# Fitting an antibody to a bacterial cyclophilin-like domain

A surface that mixes aromatic rings with acidic groups poses a chemical problem: a binder must cover the greasy patches without stranding polar atoms away from water. The site on this target, a bacterial cyclophilin-like domain-containing protein, had such a mixture spread across its strands and loops.

Target sequence: MINIRITAGGQSFQAKLYDNETTRVFLELLPMTVDMGELNGNEKYAYLSNSLPVNAGNPSTIHTGDIMLFGSDCLVLFYEDFSTSYSYTTIGYVEDISGFKESLGGGSVQVGFSID

Starting antibody Fv: VH: QVQLVQSGAEVKKPGASVKVSCKASGYTVTDGEMHWVRQAPGQGLEWMGFIETETGTTKYNEKFKGKATMTSDTSASTAYMELSSLRSDDTAVYYCARGRSPKSGFKYWGQGTTVTVSS VL: DIVMTQSPSTLSASVGDRVTITCKASQSILIYLAWYQQKPGKAPKLLISDADSLESGVPSRFSGSGSGTEFTLTISSLQPDDFATYFCQQYFTAVRTFGQGTKLEIK

Backbone model:
């Protein structure tokens, strides 16, 4: 597991990344700040400038704080728990989700990603 | 009742520009992506790009970079696509389109705007 | 960009025939493929999403299958209303791409 920091809405959150091919390439993009759009009332998303390696599976259940890749270039931060039929490549998760949903707000949000 | 209503047909001369509008009703343009698709006479569908309306983020097909400019006016629930330096081979029908989400096919299409470029 | 190649380009068939249209992707797109129907002078109509999920209101004679790089659209018993041009489209990446189209003509 690799530690990173996520910042949004003036708040900072610790996250852990799984150790896999996708996350190794993802880390090469850090530090980065992205404008993430609202989607489905349960997630924020942004397209990355480059495709990442894909190893998609259906997680069946999404948890608040999950960090995933849809397709090859769509980064997703989930802020609700729900069931899904979609396939994602798993990247990591936010450890302590206290205040995470609130920091993301109801619309688009600027989110920072950095290695600690 | 999502509807996308585009501006009317345009006849232009080479070198001019044109701005096509796409007004959404029953669904706000502030949610998700508006895509633009070109269809030259007798030809297939060609994806031009999208604008993510809330953030203003755009993604263009490389073929149309420098030719097309996509914008939106969220207060008017309207997306725009402007073509510059028109040539006769820009003659086509231009559609706006969107899915229920960025993770889906395009459920909703405008009626198309015919742009004719001739001398 | 992911290249989508349809075959055949033109297909002649009669009412009642079973027809199959193929779409191949230049790389795996998992299941993230849509099929559209377009009639002359009209906007395309979404038939199928996620390779095999039929859109509401689309007749059950339409079906989709495939994953990875190869996909098919099947019409089990062709009706007069089905003569049109059909397109596949991938949405695995931000850059979308369409197949070149298959024109289905009455024989």
């Amino acid at each position: 597991m690799i530690n990173i920091r996520i910042t949004a809405g003036g708040q900072s959150f610790q996250a852990k990344l799984y150790d896999n091919e996708t996350t190794r390439v993802f880390l090469e993009l850090l530090p980065m700040t992205v404008d993430m759009g609202e989607l489905n009332g349960n997630e924020k998303y942004a397209y990355l400038s480059n495709s990442l390696p894909v190893n998609a599976g259906n997680p069946s259940t999404i948890h608040t704080g999950d960090i995933m890749l849809f397709g090859s270039d769509c980064l997703v931060l989930f802020y609700e728990d729900f069931s899904t039929s979609y396939s994602y490549t798993t990247i990591g998760y936010v450890e302590d989700i206290s205040g995470f949903k609130e920091s993301l707000g109801g619309g688009s949000v600027q989110v920072g990603f950095s290695i600690d | 009742q999502v509807q996308l209503v585009q501006s009317g047909a345009e006849v232009k001369k080479p070198g001019a520009s044109v701005k096509v509008s796409c007004k959404a009703s029953g669904y706000t343009v502030t949610d998700g992506e508006m895509h633009w698709v070109r269809q030259a006479p007798g030809q297939g569908l060609e994806w031009m790009g999208f604008i993510e309306t809330e953030t203003g983020t755009t993604k263009y097909n490389e073929k149309f970079k420098g030719k097309a400019t996509m914008t939106s006016d969220t207060s008017a629930s309207t997306a725009y696509m402007e073509l510059s330096s028109l040539r006769s081979d820009d003659t086509a029908v231009y559609y706006c389109a969107r899915g229920r989400s960025p993770k889906s096919g395009f459920k909703y299409w405008g009626q198309g705007t015919t742009v004719t470029v001739s001398s | 960009d992911i290249v989508m190649t349809q075959s055949p380009s033109t297909l002649s068939a009669s009412v009642g025939d079973r027809v199959t249209i193929t779409c191949k992707a230049s790389q795996s797109i998992l299941i993230y493929l849509a099929w559209y129907q377009q009639k002359p002078g009209k906007a395309p109509k979404l038939l199928i999403s996620d390779a095999d999920s039929l859109e509401s209101g689309v007749p059950s004679r339409f079906s989709g299958s495939g994953s990875g790089t190869e996909f098919t659209l099947t019409i089990s018993s062709l009706q007069p209303d089905d003569f049109a041009t059909y397109f596949c489209q991938q949405y695995f990446t931000a850059v979308r791409t369409f197949g070149q189209g298959t024109k289905l003509e009455i024989k």

All structures and effects on binding were computed from a model of the interface, and none was measured. Antibody residues are marked HC (heavy chain) or LC (light chain), and unmarked residues belong to the target. Numbering is sequential along each chain. Each mutant was built from, and compared with, the best design so far, called the working design.

## 1. HC Glu52Trp, Glu54His and Lys103Val

With tryptophan in place of HC Glu52, histidine in place of HC Glu54 and valine in place of HC Lys103, the modelled interface deteriorated sharply. No reliable pose emerged. HC Glu52 had been peripheral, but HC Glu54 had hydrogen-bonded to the Ser108 backbone, and HC Lys103 had formed a salt bridge with Glu43. Valine cannot pair charges, although its share of the loss was not isolated.

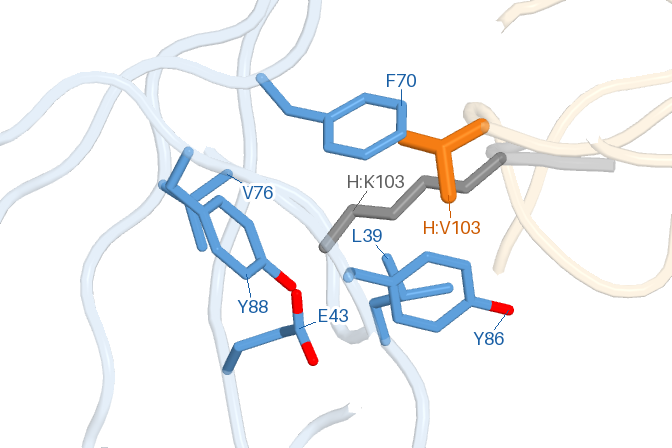
HC Lys103 (gray) and its valine replacement (orange) are shown with target residues (blue) including Glu43, Phe70 and Tyr88. Dashes in these pictures mark polar contacts in a single prediction; some don't hold up in repeat predictions, and the text doesn't count them.

## 2. HC Thr55Met and Pro102Trp, LC Thr93Ala

Methionine in place of HC Thr55, tryptophan in place of HC Pro102 and alanine in place of LC Thr93 left predicted affinity essentially unchanged. Methionine reached beyond Asp35 to Met36, Gly37 and Ser108, tryptophan traded Tyr45 for Phe70 and Cys74, and alanine remained marginal. Losses elsewhere, including the Glu43 salt bridge, may have cancelled the added packing. The swaps were not kept.

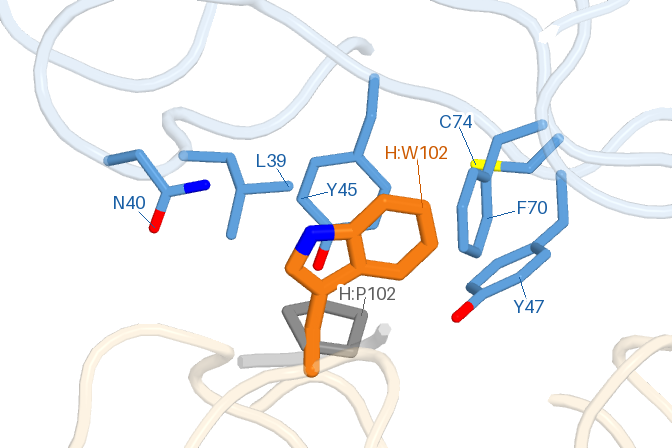
Tryptophan replaces HC Pro102 near Leu39, Tyr45, Phe70 and Cys74.

## 3. HC Gly32Phe and Phe50Met, LC Ala94Ile

Phenylalanine in place of HC Gly32, methionine in place of HC Phe50 and isoleucine in place of LC Ala94 were expected to reduce affinity greatly. The glycine had grazed Tyr45, while the other two residues had rested against Tyr47. Crowding around these strand tyrosines was plausible, but the mutant could not be placed with confidence.

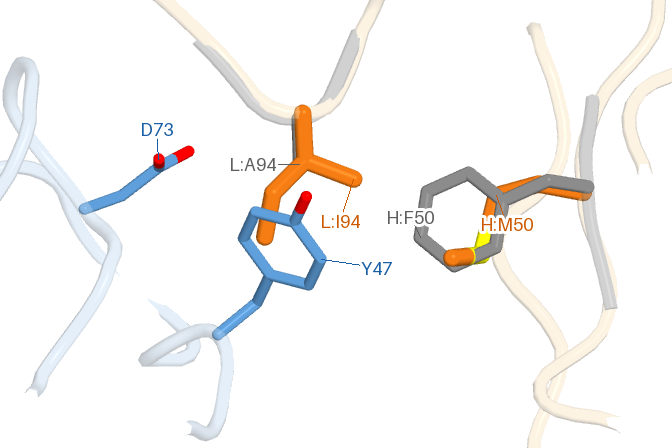
LC Ile94 and HC Met50 are overlaid on the earlier pose beside Tyr47 and Asp73.

## 4. HC Glu54Asp and Lys103Arg, LC Ala94Gly

This mutant carried aspartate in place of HC Glu54, arginine in place of HC Lys103 and glycine in place of LC Ala94, and its modelled interface deteriorated severely. Charges were conserved, yet the pose became uncertain. Altered reach toward Ser108 or Glu43 could have contributed, as could losing the methyl group beside Tyr47.

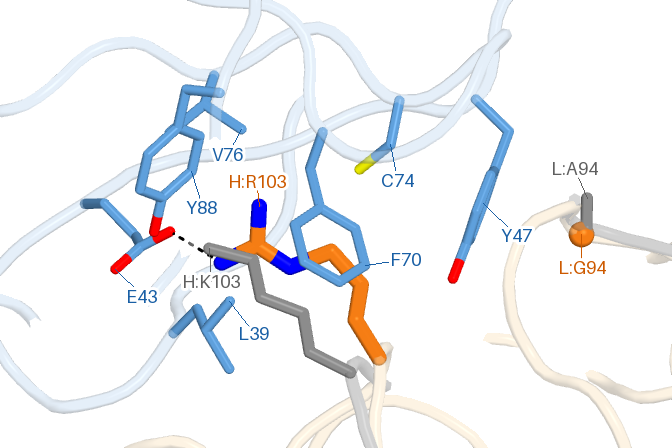
The HC Arg103 and LC Gly94 swaps appear with Glu43, Tyr47 and Phe70.

## 5. HC Phe50Tyr

Tyrosine in place of HC Phe50 was expected to reduce affinity steeply. This CDR-H2 ring had lain against Tyr47, and adding a hydroxyl left no dependable pose. The hydroxyl may have lacked either room or a hydrogen-bond partner.

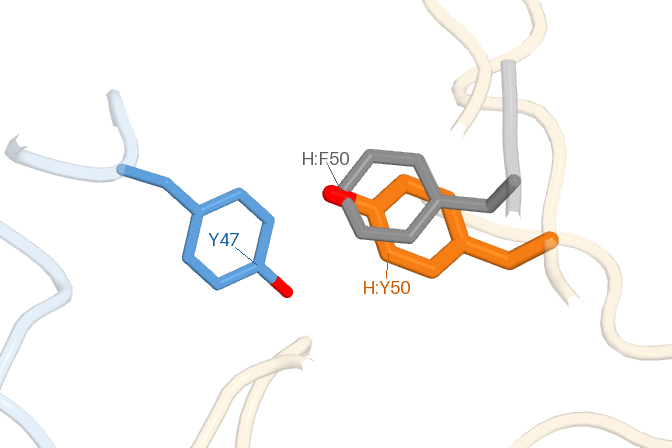
Tyrosine replaces HC Phe50 beside Tyr47.

## 6. HC Ser101Arg

With arginine in place of HC Ser101, the modelled interface deteriorated greatly. The small CDR-H3 serine had only brushed Leu39, Asn40 and Tyr86. A long, charged side chain perhaps could not fit there, though no trustworthy pose was available to show it.

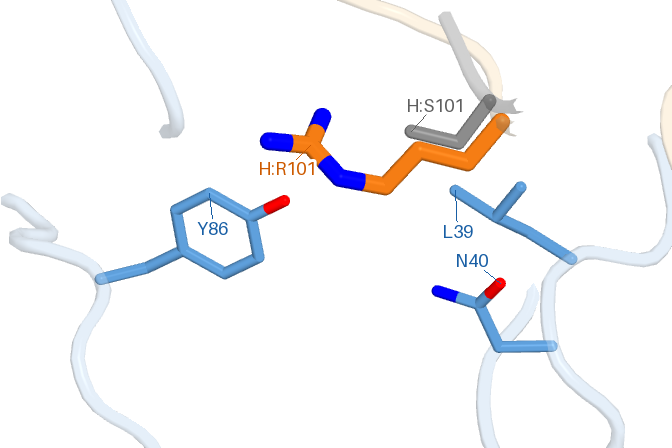
The HC Arg101 swap is overlaid on the earlier pose near Leu39, Asn40 and Tyr86.

## 7. HC Pro102Tyr

Tyrosine in place of HC Pro102 was expected to enhance affinity greatly. The ring kept proline's contacts with Leu39 and Tyr45, reached Phe70 and Cys74, and hydrogen-bonded to Glu43. HC Ser101 settled against Leu39, although HC Glu33 lost its bond to Tyr45. Tyrosine apparently suited both sides of this patch's chemistry, covering nonpolar surface while offering the acid a donor. This mutant became the working design.

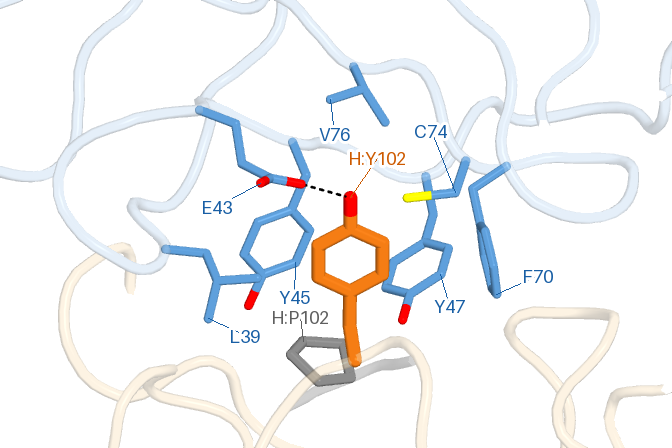
Tyrosine replaces HC Pro102 among Leu39, Glu43, Tyr45, Phe70 and Cys74.

## 8. HC Lys103Phe

Phenylalanine in place of HC Lys103 made the modelled interface deteriorate sharply. The ring touched Phe70, Tyr86 and Tyr88, but lysine's salt bridge to Glu43 and hydrogen bond to Tyr88 were gone. Aromatic contact seemed a poor substitute for those polar links.

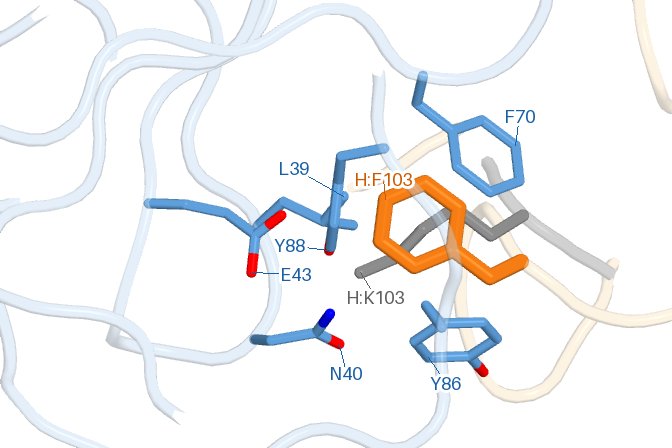
Phenylalanine replaces HC Lys103 near Glu43, Phe70, Tyr86 and Tyr88.

## 9. LC Ala94Trp

Tryptophan in place of LC Ala94 was expected to reduce affinity. This CDR-L3 position retained its Tyr47 contact and its backbone hydrogen bond to Asp73, and now also leaned against Asp73. However, LC Arg96 lost its bond to Tyr47, suggesting that the bulky ring disturbed its surroundings.

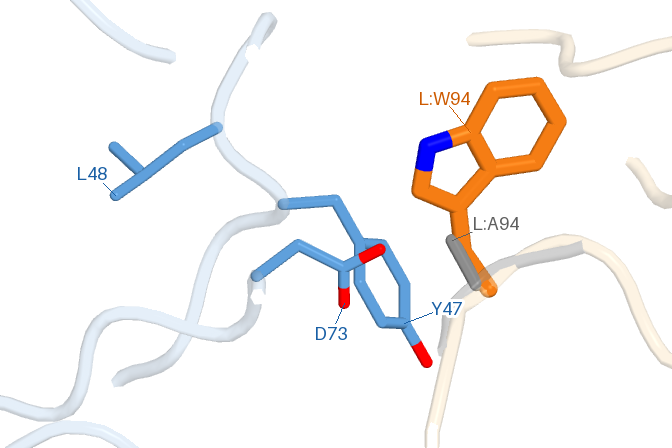
Tryptophan replaces LC Ala94 beside Tyr47, Leu48 and Asp73.

## 10. HC Thr55Lys and Lys103Phe, LC Ala94Trp

With lysine in place of HC Thr55, phenylalanine in place of HC Lys103 and tryptophan in place of LC Ala94, the modelled interface deteriorated. The new lysine bonded to the Asp35 backbone, tryptophan kept alanine's contacts, and phenylalanine lay among Leu39, Phe70, Cys74 and Val76. Glu43 lost both its salt bridge and its bond to HC Tyr102, a likely cost. The decline was nevertheless milder than with phenylalanine alone, so the effects did not simply add.

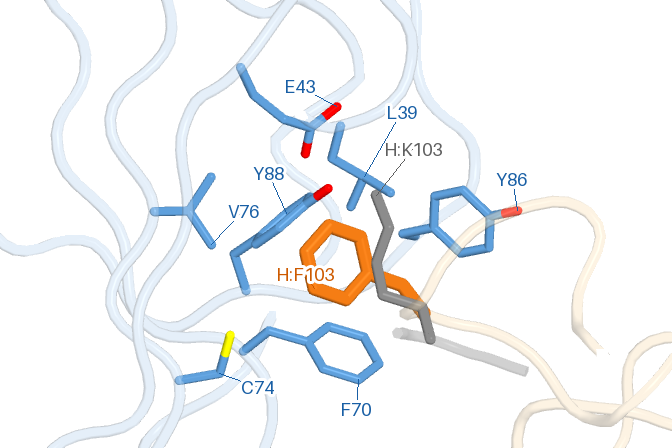
Phenylalanine replaces HC Lys103 among Leu39, Glu43, Phe70, Cys74 and Val76.

## 11. HC Thr55Asn, LC Leu30Lys and Tyr32Pro

Asparagine in place of HC Thr55, lysine in place of LC Leu30 and proline in place of LC Tyr32 were expected to reduce affinity severely. The antibody adopted a different pose: asparagine lay near Val54 instead of Asp35, lysine bonded to Asn42, and proline met Asn40 instead of Phe70. No single swap could be blamed for the rearrangement.

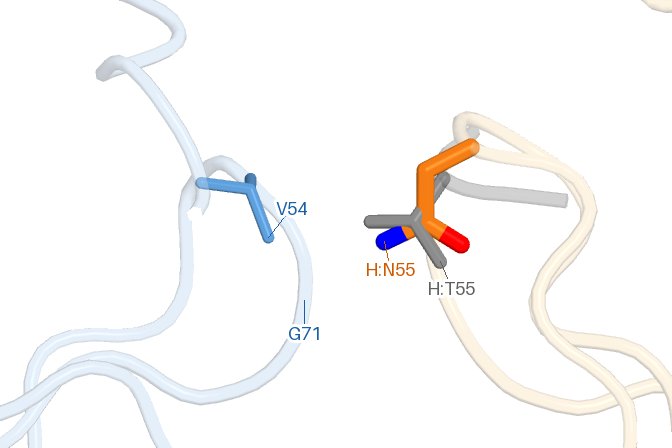
The HC Asn55 swap appears near Val54 and Gly71, with the earlier binder overlaid on the mutant's pose.

## 12. HC Ser104Gln

Given glutamine in place of HC Ser104, the modelled interface deteriorated. Serine had made no lasting target contact, whereas glutamine hydrogen-bonded to Tyr86. The contacts did not explain the decline.

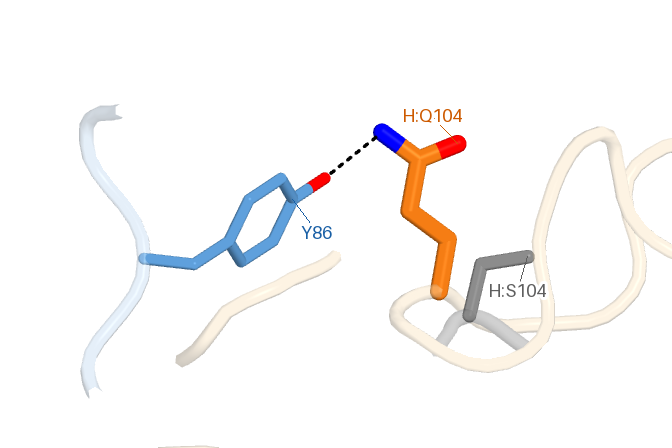
Glutamine replaces HC Ser104 beside Tyr86.

## 13. HC Glu54Lys, LC Tyr32Ile and Asp50Arg

With lysine in place of HC Glu54, isoleucine in place of LC Tyr32 and arginine in place of LC Asp50, the modelled interface improved. In CDR-L2, where aspartate had scarcely reached Tyr86, arginine lay against that ring and hydrogen-bonded to Ser85. Isoleucine gave up a bond to the Ser87 backbone but stayed against Phe70, joined by LC Tyr91. Lysine merely grazed Ser108. All three swaps entered the working design, their separate contributions unresolved.

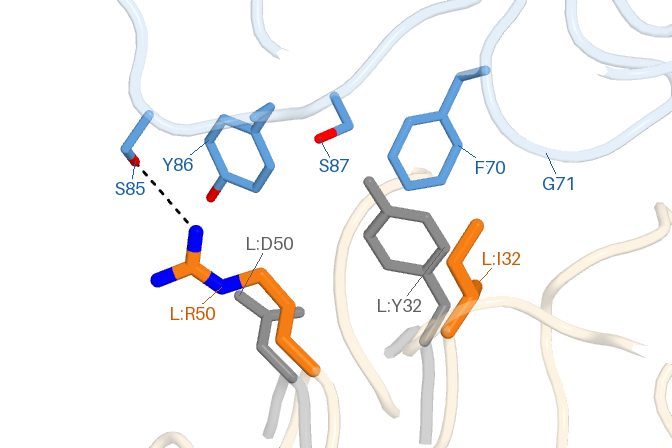
The LC Ile32 and LC Arg50 swaps appear with Phe70, Ser85, Tyr86 and Ser87.

## 14. HC Phe50Tyr, LC Ile32Met and Arg50Asn

Tyrosine in place of HC Phe50, methionine in place of LC Ile32 and asparagine in place of LC Arg50 were expected to reduce affinity greatly. Partners of Tyr47, Phe70 and Tyr86 changed together, and no convincing pose remained. The tyrosine swap alone had done similar harm in mutant 5, so the LC swaps could not be judged.

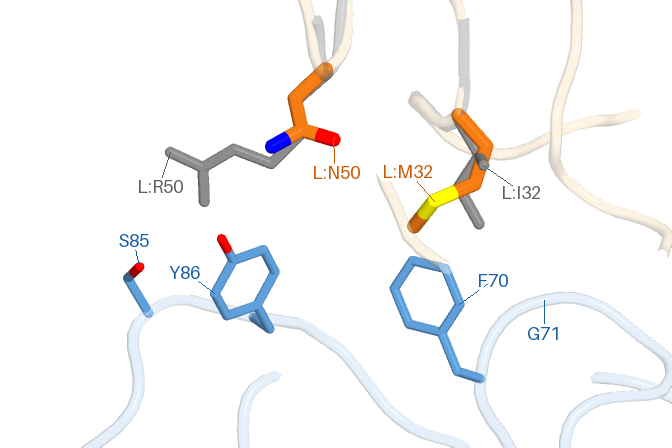
LC Met32 and LC Asn50 are overlaid on the earlier pose near Phe70, Ser85 and Tyr86.

## 15. LC Ala94Trp

When tryptophan in place of LC Ala94 was tried on the updated working design, the modelled interface again deteriorated. Its contacts with Tyr47 and Asp73 matched those in mutant 9, but no bond was lost elsewhere. The LC Arg96 bond therefore could not account for both results, and the contacts left the penalty unexplained.

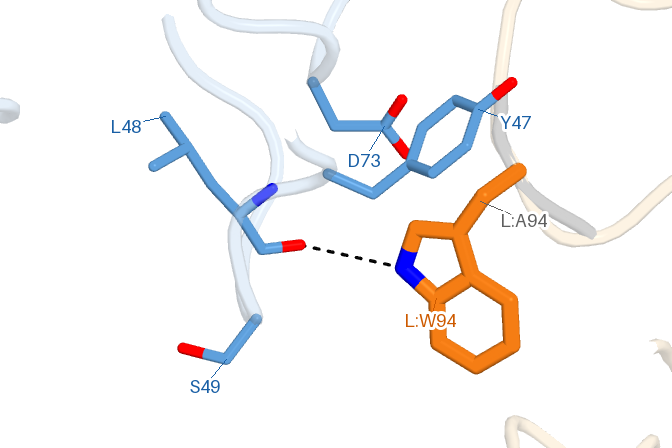
Tryptophan replaces LC Ala94 near Tyr47, Ser49 and Asp73.

## 16. HC Lys54Glu

Glutamate in place of HC Lys54 was expected to enhance affinity. This return to the starting CDR-H2 residue restored close contact with Gly107 and Ser108, including the hydrogen bond to the Ser108 backbone, and it was kept. The gain in mutant 13 thus appeared to come from the LC pair, despite the lysine.

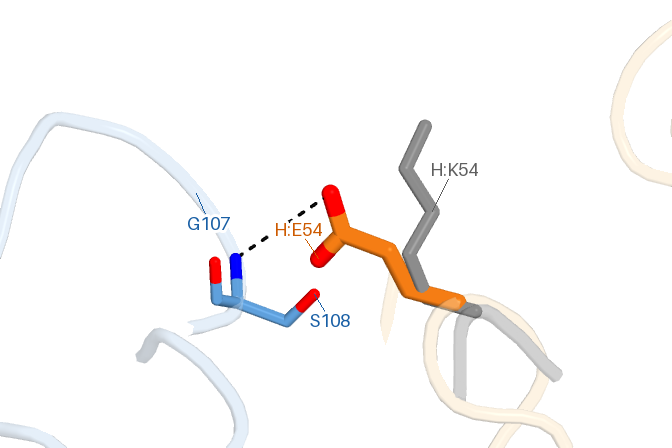
Glutamate replaces HC Lys54 beside Gly107 and Ser108.

## 17. HC Ser101Val

Valine in place of HC Ser101 was expected to reduce affinity. It touched Tyr45 as well as Leu39, and neighbouring gains included a bond from HC Arg100 to Asn40. However, HC Tyr102 no longer pressed against Glu43, nor HC Lys103 against Phe70. The branched side chain may have nudged CDR-H3 out of a better fit.

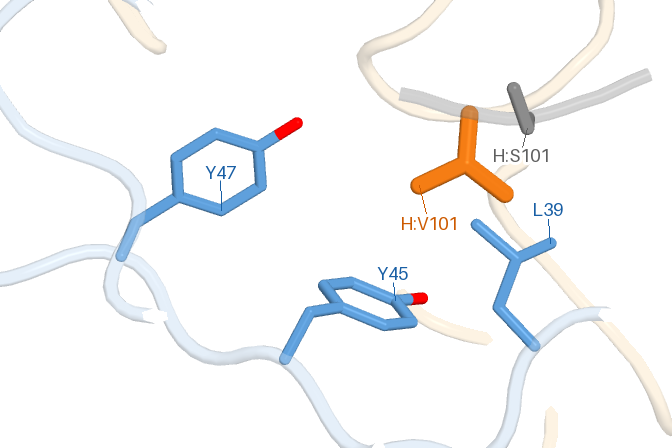
Valine replaces HC Ser101 near Leu39, Tyr45 and Tyr47.

## What the target wants from a binder

Mutant 16 was the best design, with a confidently modelled interface far better than the starting one. It differed from the start by HC Tyr102, LC Ile32 and LC Arg50.

Final antibody Fv: VH: QVQLVQSGAEVKKPGASVKVSCKASGYTVTDGEMHWVRQAPGQGLEWMGFIETETGTTKYNEKFKGKATMTSDTSASTAYMELSSLRSDDTAVYYCARGRSYKSGFKYWGQGTTVTVSS VL: DIVMTQSPSTLSASVGDRVTITCKASQSILIILAWYQQKPGKAPKLLISRADSLESGVPSRFSGSGSGTEFTLTISSLQPDDFATYFCQQYFTAVRTFGQGTKLEIK

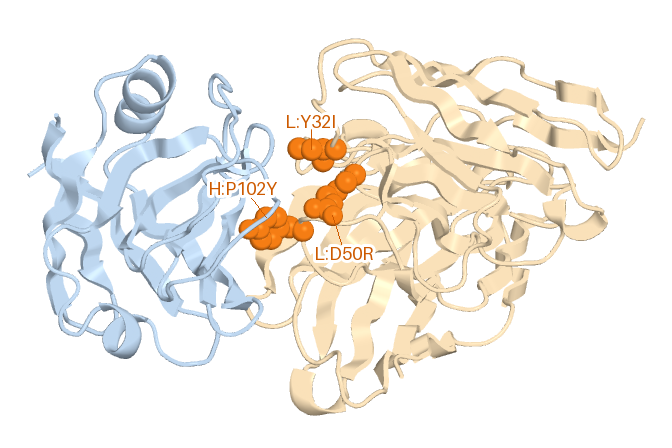
The final complex shows the target in pale blue, the binder in pale orange and the changed side chains as orange spheres.

The predictions favored a CDR-H3 that covered the patch around Leu39 and Phe70 while satisfying Glu43, using a hydroxyl-bearing ring at HC Tyr102 and a positive charge at HC Lys103. Around Tyr47, they preferred the plain ring of HC Phe50 and the small LC Ala94, alongside hydrogen bonds from HC Glu33 and LC Arg96, which were never varied. At the target's loops, they favored HC Glu54 against Ser108, and nonpolar LC Ile32 paired with the long, polar LC Arg50 near Phe70, Ser85 and Tyr86.

The predictions argued against enlarging HC Ser101, HC Ser104 or LC Ala94, adding a hydroxyl to HC Phe50, and trading the Glu43 salt bridge for aromatic packing. Added contact alone was a poor guide to predicted affinity.